# Mutating a nanobody against the antitoxin of a YhaV-PrlF module

The target was the bifunctional DNA-binding transcriptional regulator/antitoxin component of the YhaV-PrlF toxin-antitoxin module from Streptomycetaceae, possibly just one domain of it.

Target sequence: MDGLPASVDHDILAHRSIAAIATIRETLGCTVHQAVDAYARRYEELRRDRPGDFRQELRGDRPKDFRPSPEE

Starting nanobody sequence: DVQLVESGGGLVQPGGSLRLSCVASGFTISDHNMGWVRQAPGKGLEWVSEINSGGDIYYADSVKGRFAISRDNAKNTLYLQMNRLKPEDTAVYYCARGEGIPSGDFYAGQGTQVTVSS

A model of the two together, with the target as the first chain:
């Protein structure tokens, strides 16, 4: 019961690492390095305990950008 | 040497637009989760948008429909198009790299100031 919002787990499971780290940093009032460490520990816990809850990432079948470069 | 350099901020009136740029060096942006976070004066850090290494794009509810994240892999550059700007969008905007695959690394640039004021 570490006081982290449930949204951190949701973000981790959805592969939104920047969102998860930002929430941890703001919730705990910690350094970025501490937030990254907390993220990594929770990620490994979720991988071990709830591996089927991770969302499937798109594997290169859809746009990397919202649009291809407008002129390129 | 991982480096992220933001630019494109400025002073705009409400309803205006800005495009932020983030030039990355020391790594390939398409291999990582990239995104934008912001910090308003006297406030905490707020996540804005993220494009993960797999190409999925996400937005905070407060910016959906107004902001668009994109990247140009040939220029190794991340963008944030900001439209219909509001005074509450006033903040320092940071480009950030996080890992979509478990690495634990997180980098952010020095930030670019966006001020939306009448």
């Amino acid at each position: 019961m570490d006081g982290l919002p449930a949204s951190v787990d949701h973000d981790i499971l959805a592969h939104r690492s920047i969102a998860a780290i930002a929430t941890i940093r703001e919730t705990l009032g910690c350094t970025v390095h501490q937030a990254v460490d907390a993220y990594a520990r929770r990620y490994e816990e979720l991988r071990r305990d709830r591996p089927g809850d991770f969302r499937q990432e798109l594997r290169g079948d859809r746009p990397k950008d919202f649009r291809p470069s407008p002129e390129e | 040497d991982v480096q992220l350099v933001e630019s494109g901020g400025g002073l705009v009136q409400p309803g205006g637009s800005l495009r932020l740029s983030c030039v990355a060096s020391g790594f390939t942006i398409s291999d990582h989760n990239m995104g934008w976070v912001r910090q308003a004066p006297g406030k905490g850090l707020e996540w804005v948008s993220e494009i993960n290494s797999g190409g999925d794009i996400y937005y905070a509810d407060s910016v959906k429909g107004r902001f668009a994240i994109s990247r140009d892999n040939a220029k190794n550059t991340l963008y944030l198009q900001m439209n219909r700007l509001k005074p509450e969008d006033t903040a320092v905007y940071y480009c950030a790299r996080g890992e979509g695959i478990p690495s634990g690394d997180f980098y952010a640039g020095q930030g670019t100031q966006v001020t939306v004021s009448s």

All structures and binding changes described here were predicted computationally, and none was confirmed by measurement.

Design 1. The predicted effect of G35E, E99R and G104A on affinity was detrimental. Originally, G35 and G104 had grazed target I18 and V36, respectively, and the E99 backbone had hydrogen-bonded to target S17. The mutant could not be placed reliably, so crowding at the former glycines was only a possible explanation. The starting sequence remained the baseline.

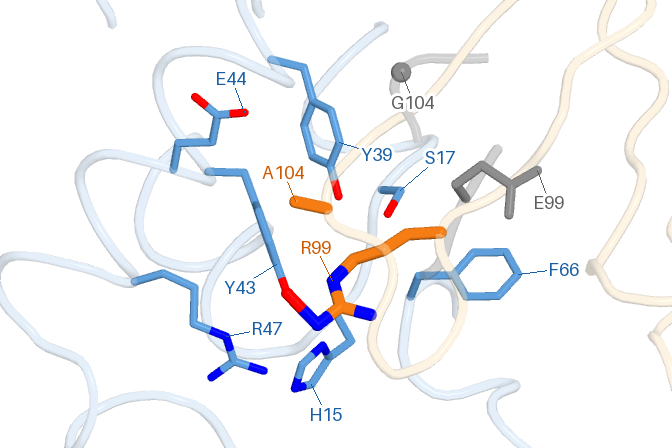
E99R and G104A near target S17, Y39 and Y43, with old side chains gray, new ones orange and target residues blue. Only one of the repeated predictions is pictured each time, with dashes for its possible hydrogen bonds; the text follows the consensus of the predictions, so the two can differ.

Design 2. Judged against the baseline, G100D was predicted to improve binding. The glycine had no steady partner, whereas the aspartate, in a shifted pose, packed against target H15 and hydrogen-bonded to it, while its backbone bonded to target Y39. A carboxylate suits histidine, which may have outweighed the nearby negative charge of target E57. G100D was kept.

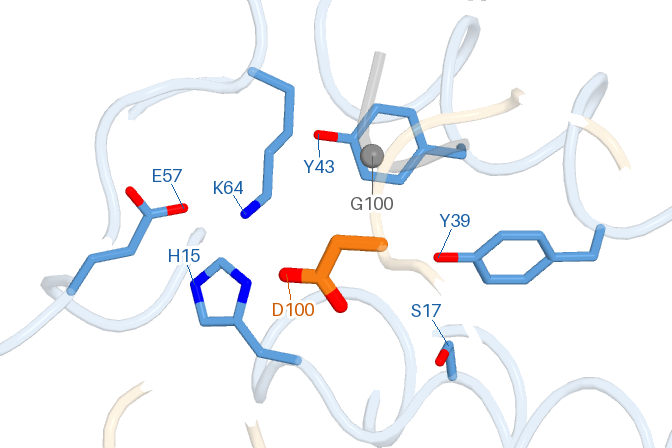
G100D with target H15, Y39 and E57.

Design 3. The expected effect of I101G was stronger binding. The isoleucine had rested against target K64, while the glycine made a backbone hydrogen bond to target Y39. Binder D100 lost its own bond to that tyrosine, and binder P102 left target A40. Glycine's flexibility may have let the loop settle more comfortably. I101G joined the baseline.

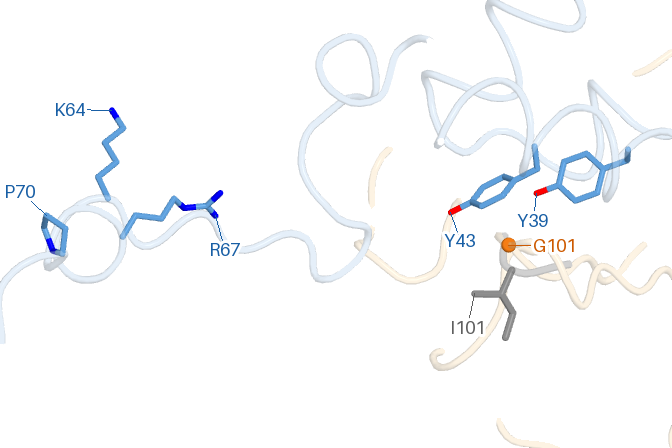
I101G with target Y39, Y43 and K64.

Design 4. Under N33L, Y58Q and D100Q, predicted affinity moved downward. N33 had hydrogen-bonded to target S17 and the H15 backbone, but leucine could only pack against target S17 and I18. Both glutamines found hydrogen bonds, Q58 to target A14 and R16, and Q100 to target H15 and D61. Meanwhile, binder E50 lost its bond to the target's I18 backbone. The lost bonds may have mattered more than the new ones, though no mutation was isolated. All three were dropped.

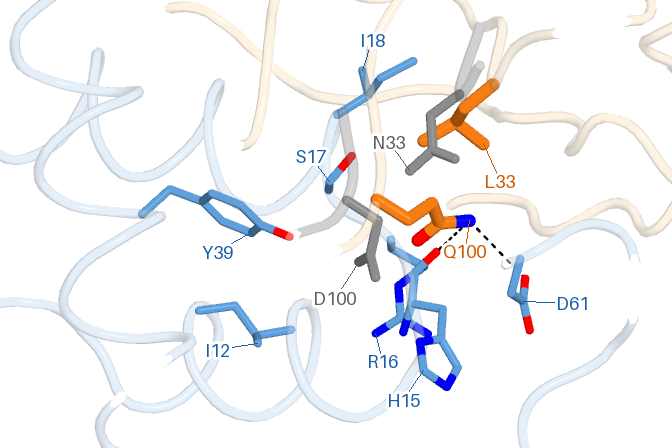
D100Q and N33L with target H15, S17, I18 and D61.

Design 5. Together, G54L and Y58S had a beneficial effect on computed affinity. Position 54 traded a backbone hydrogen bond with target L58 for leucine packing against target H15. The small S58 only brushed target R16, where the tyrosine had packed, and binder N33 gained contact with target I18. The added packing may have helped, but either mutation could have been responsible. Both were carried forward.

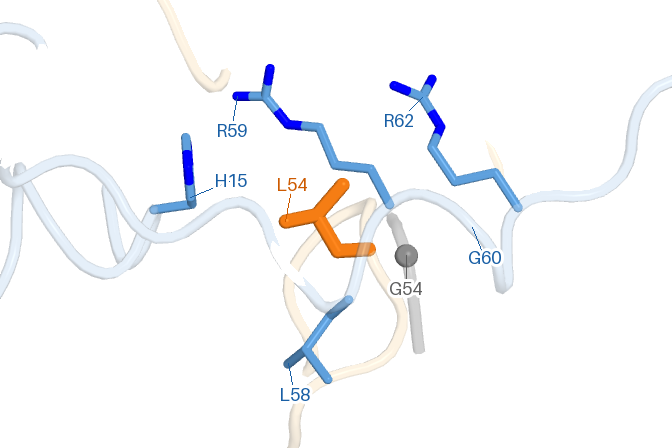
G54L with target H15 and L58.

Design 6. Compared with the baseline, F106T reduced predicted binding. The phenylalanine had covered a hydrophobic patch formed by target I18, I21 and V32. Threonine, smaller and more polar, reached only target V36 and probably left that patch poorly covered. The baseline kept F106.

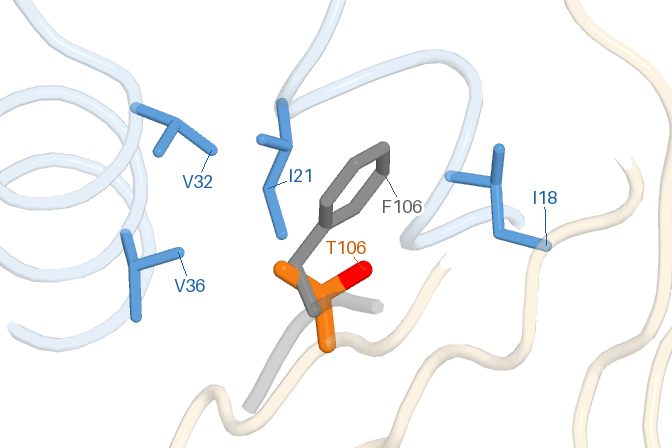
F106T with target I18, I21, V32 and V36.

Design 7. With S53Y, I57K and S103D, binding was expected to get stronger. S53 had no steady contact, but Y53 lay against target H15, while binder L54 moved from that histidine to target R55. Neither 57 nor 103 held a steady contact before or after. Aromatic packing on the histidine was a plausible source of the gain, although the altered charges could have contributed. All three entered the baseline.

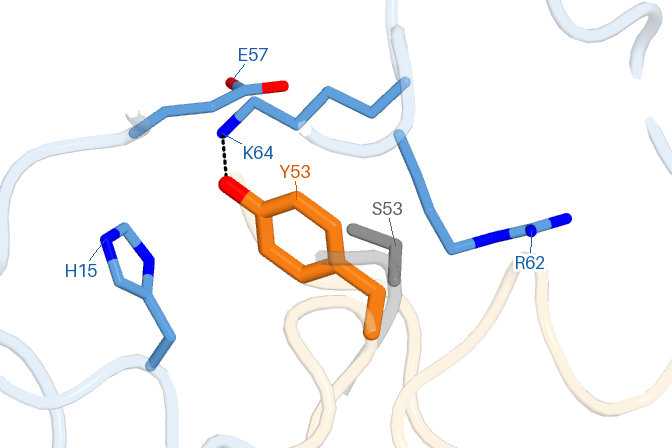
S53Y with target H15 and E57.

Design 8. Under L54T, D56W and F106P, modelled affinity fell sharply. T54 packed against target L58 instead of R55 and E57. W56 still touched target R55 but could not replace the aspartate's salt bridge, and P106 left target I21 and V32 for V36. The pose shifted, and binder N52 and Y53 came away from target H15. Losing a charge pair and hydrophobic cover together probably added up. The baseline stood.

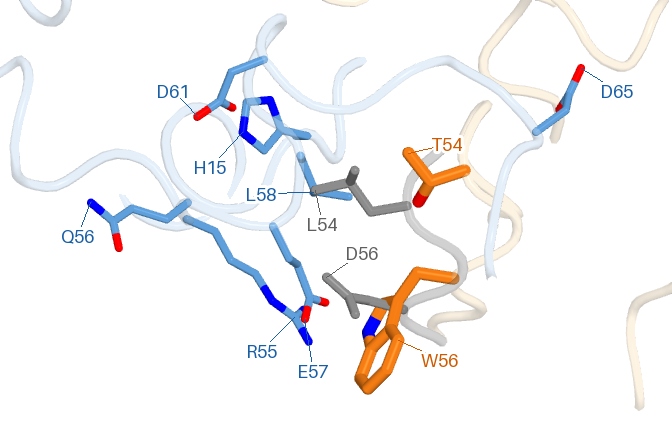
L54T and D56W with target R55, E57 and L58.

Design 9. For Y53L, essentially no effect on affinity was expected. Leucine lost the tyrosine's contact with target H15, while binder S58 gained packing on target R16. The ring therefore seemed dispensable, a caution against crediting it alone for design 7. Y53 stayed in the baseline.

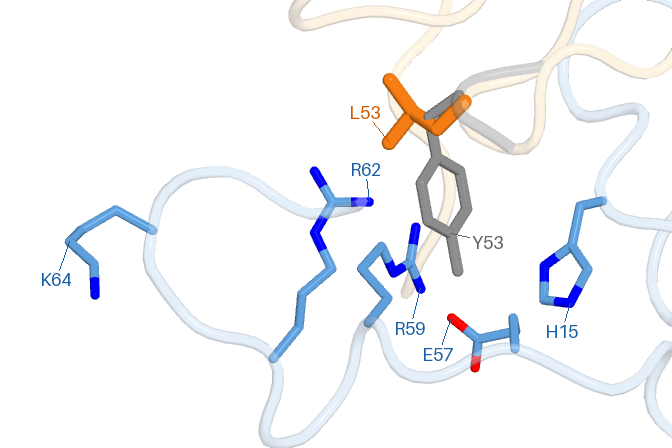
Y53L with target H15 and E57.

Design 10. The predicted effect of S30G and E50Q, relative to the baseline, was a large reduction in binding. Position 30 had no steady contact in either form. E50 had hydrogen-bonded to the backbone of target S17, I18 and A19, at the start of a helix, where exposed NH groups favor a negative charge. The neutral glutamine bonded to the backbone of target H15 and S17 instead, the pose shifted, and binder N33 lost its bond to target S17. Removing the carboxylate was the likelier cause. Neither mutation was kept.

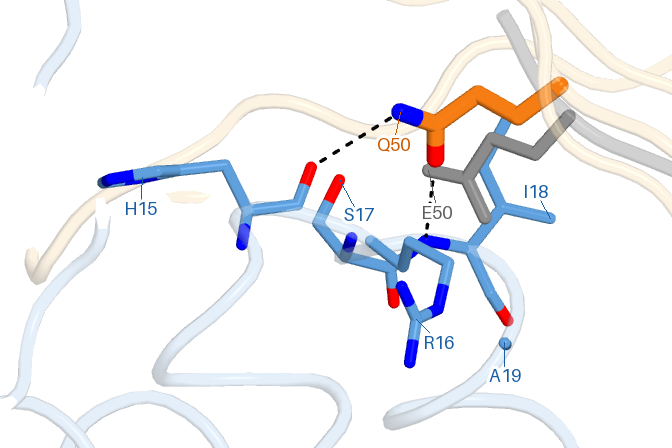
E50Q with target H15, S17, I18 and A19.

Design 11. S58N was predicted to make binding neither stronger nor weaker. Asparagine packed against target R16, which serine had only skimmed, but binder W47 lost its contact with the same arginine. The two changes may have cancelled, and S58 was retained.

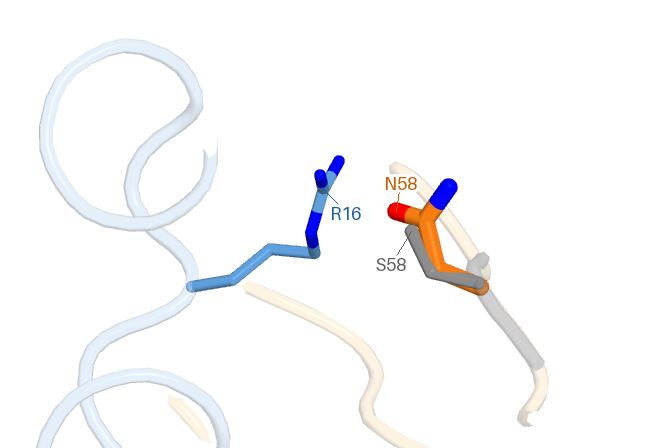
S58N with target R16.

Design 12. Under E99R, computed affinity hardly moved. The backbone hydrogen bond to target S17 gave way to glancing contacts with target S17 and Y39, while binder F106 gained target I18. This tolerance pointed toward G35E or G104A as the trouble in design 1, although the surrounding sequence had since changed. The baseline kept E99.

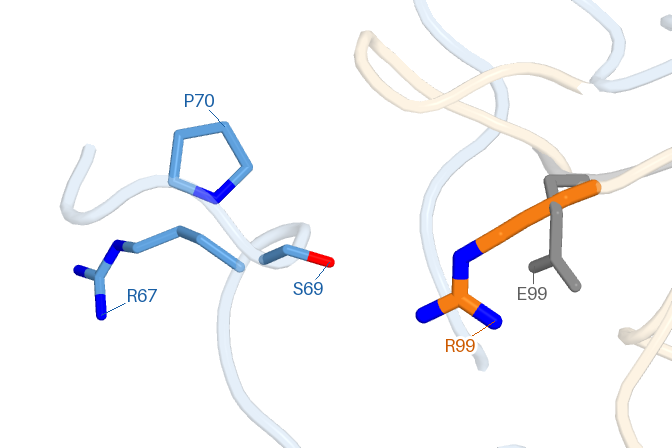
E99R with target R67, S69 and P70.

Design 13. G98N had no appreciable effect on predicted affinity. Glycine had lightly touched target S17 and I18, whereas asparagine hydrogen-bonded to S17 and packed against it and target I21. However, the pose shifted and binder E99 lost its own bond to that serine, suggesting an exchange with no net gain. G98N was not adopted.

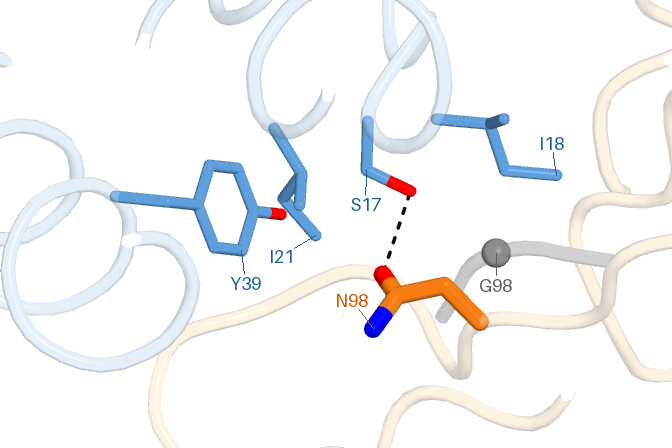
G98N with target S17, I18 and I21.

Design 14. Against the baseline, N33E, S58N and D100S greatly reduced modelled binding. E33 bonded to target S17 and I18, including the S17 backbone, which binder E50 lost. Two carboxylates may have been competing for one site. S100 preserved the contacts with target H15 but lacked the aspartate's charge, and N58 packed on target R16. Since S58N alone had been neutral, suspicion fell on the other two mutations. All were discarded.

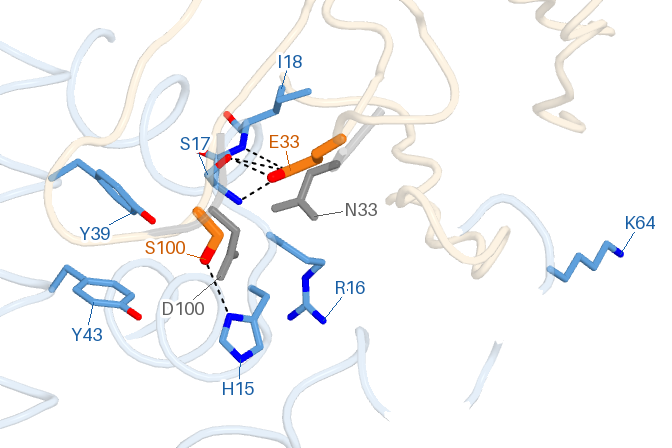
N33E and D100S with target H15, R16, S17 and I18.

Design 15. The expected result of G26F, E50L and P102E was much weaker binding. No trustworthy pose emerged, leaving only the old contacts as clues. G26 had no steady partner, P102 had packed against target Y43 and E44, and leucine could not reproduce the side-chain hydrogen bonds of E50. That loss was a likely contributor, as was placing an acid near target E44. The baseline was unchanged.

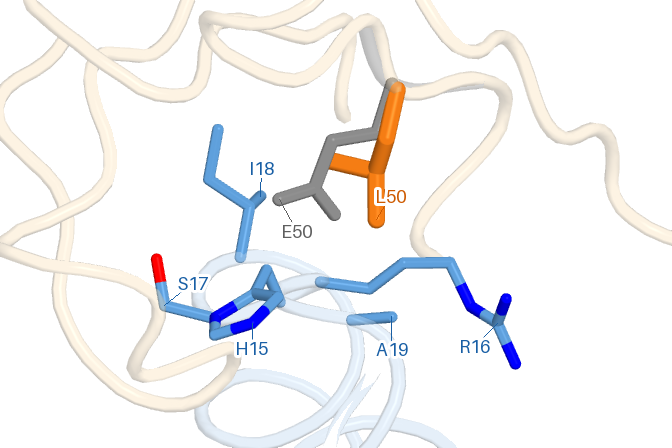
E50L laid onto the baseline's pose, with target S17, I18 and A19.

Design 16. Under E50Y, L54V and S58R, predicted affinity dropped steeply. The mutant's placement was too uncertain to assign contacts. Tyrosine presumably fitted poorly where E50 had met the target's backbone, valine shortened the side chain that had reached target R55 and E57, and R58 may have repelled target R16. None was kept.

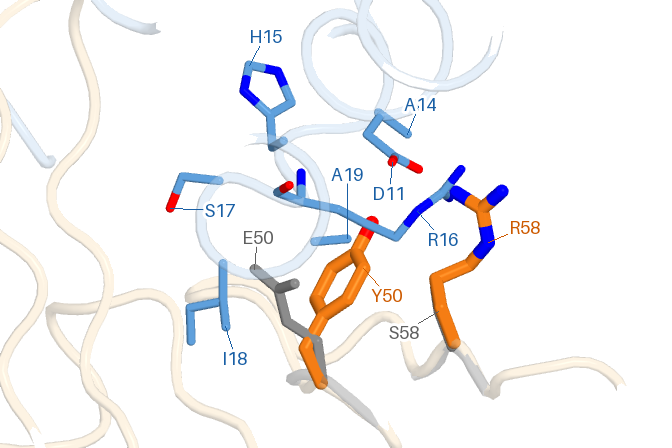
E50Y and S58R laid onto the baseline's pose, with target R16, S17, I18 and A19.

The best overall was design 7, which carried S53Y, G54L, I57K, Y58S, G100D, I101G and S103D. It was predicted to bind far better than the starting nanobody, with a confidently modelled interface.

Final sequence: DVQLVESGGGLVQPGGSLRLSCVASGFTISDHNMGWVRQAPGKGLEWVSEINYLGDKSYADSVKGRFAISRDNAKNTLYLQMNRLKPEDTAVYYCARGEDGPDGDFYAGQGTQVTVSS

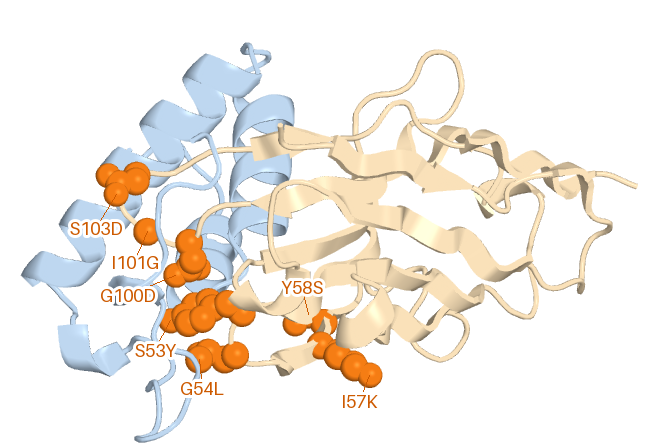
The final complex, with the target pale blue, the binder pale orange and side chains that differ from the start as orange spheres.

The predictions favored a binder that met the target's H15 to A19 stretch with well-placed polar groups: glutamate at binder position 50 for the exposed backbone, and a neutral asparagine at 33 beside it. They also favored a large hydrophobic side chain at 106, over target I21 and V32. Binder L45, W47 and P102 supplied further packing, and D56 paired with target R55, though none was tested alone.

The clearest predicted gains came from aspartate at 100, facing target H15, and glycine at 101, whose backbone reached target Y39. Leucine at 54 and serine at 58 helped as a pair, while 53, 58, 98 and 99 each tolerated a substitution. The changes to avoid were shrinking F106 and replacing E50 or N33, although the evidence for those last two came only from combined mutations. New contacts that merely displaced a neighbor's, as with S58N and G98N, brought no predicted benefit.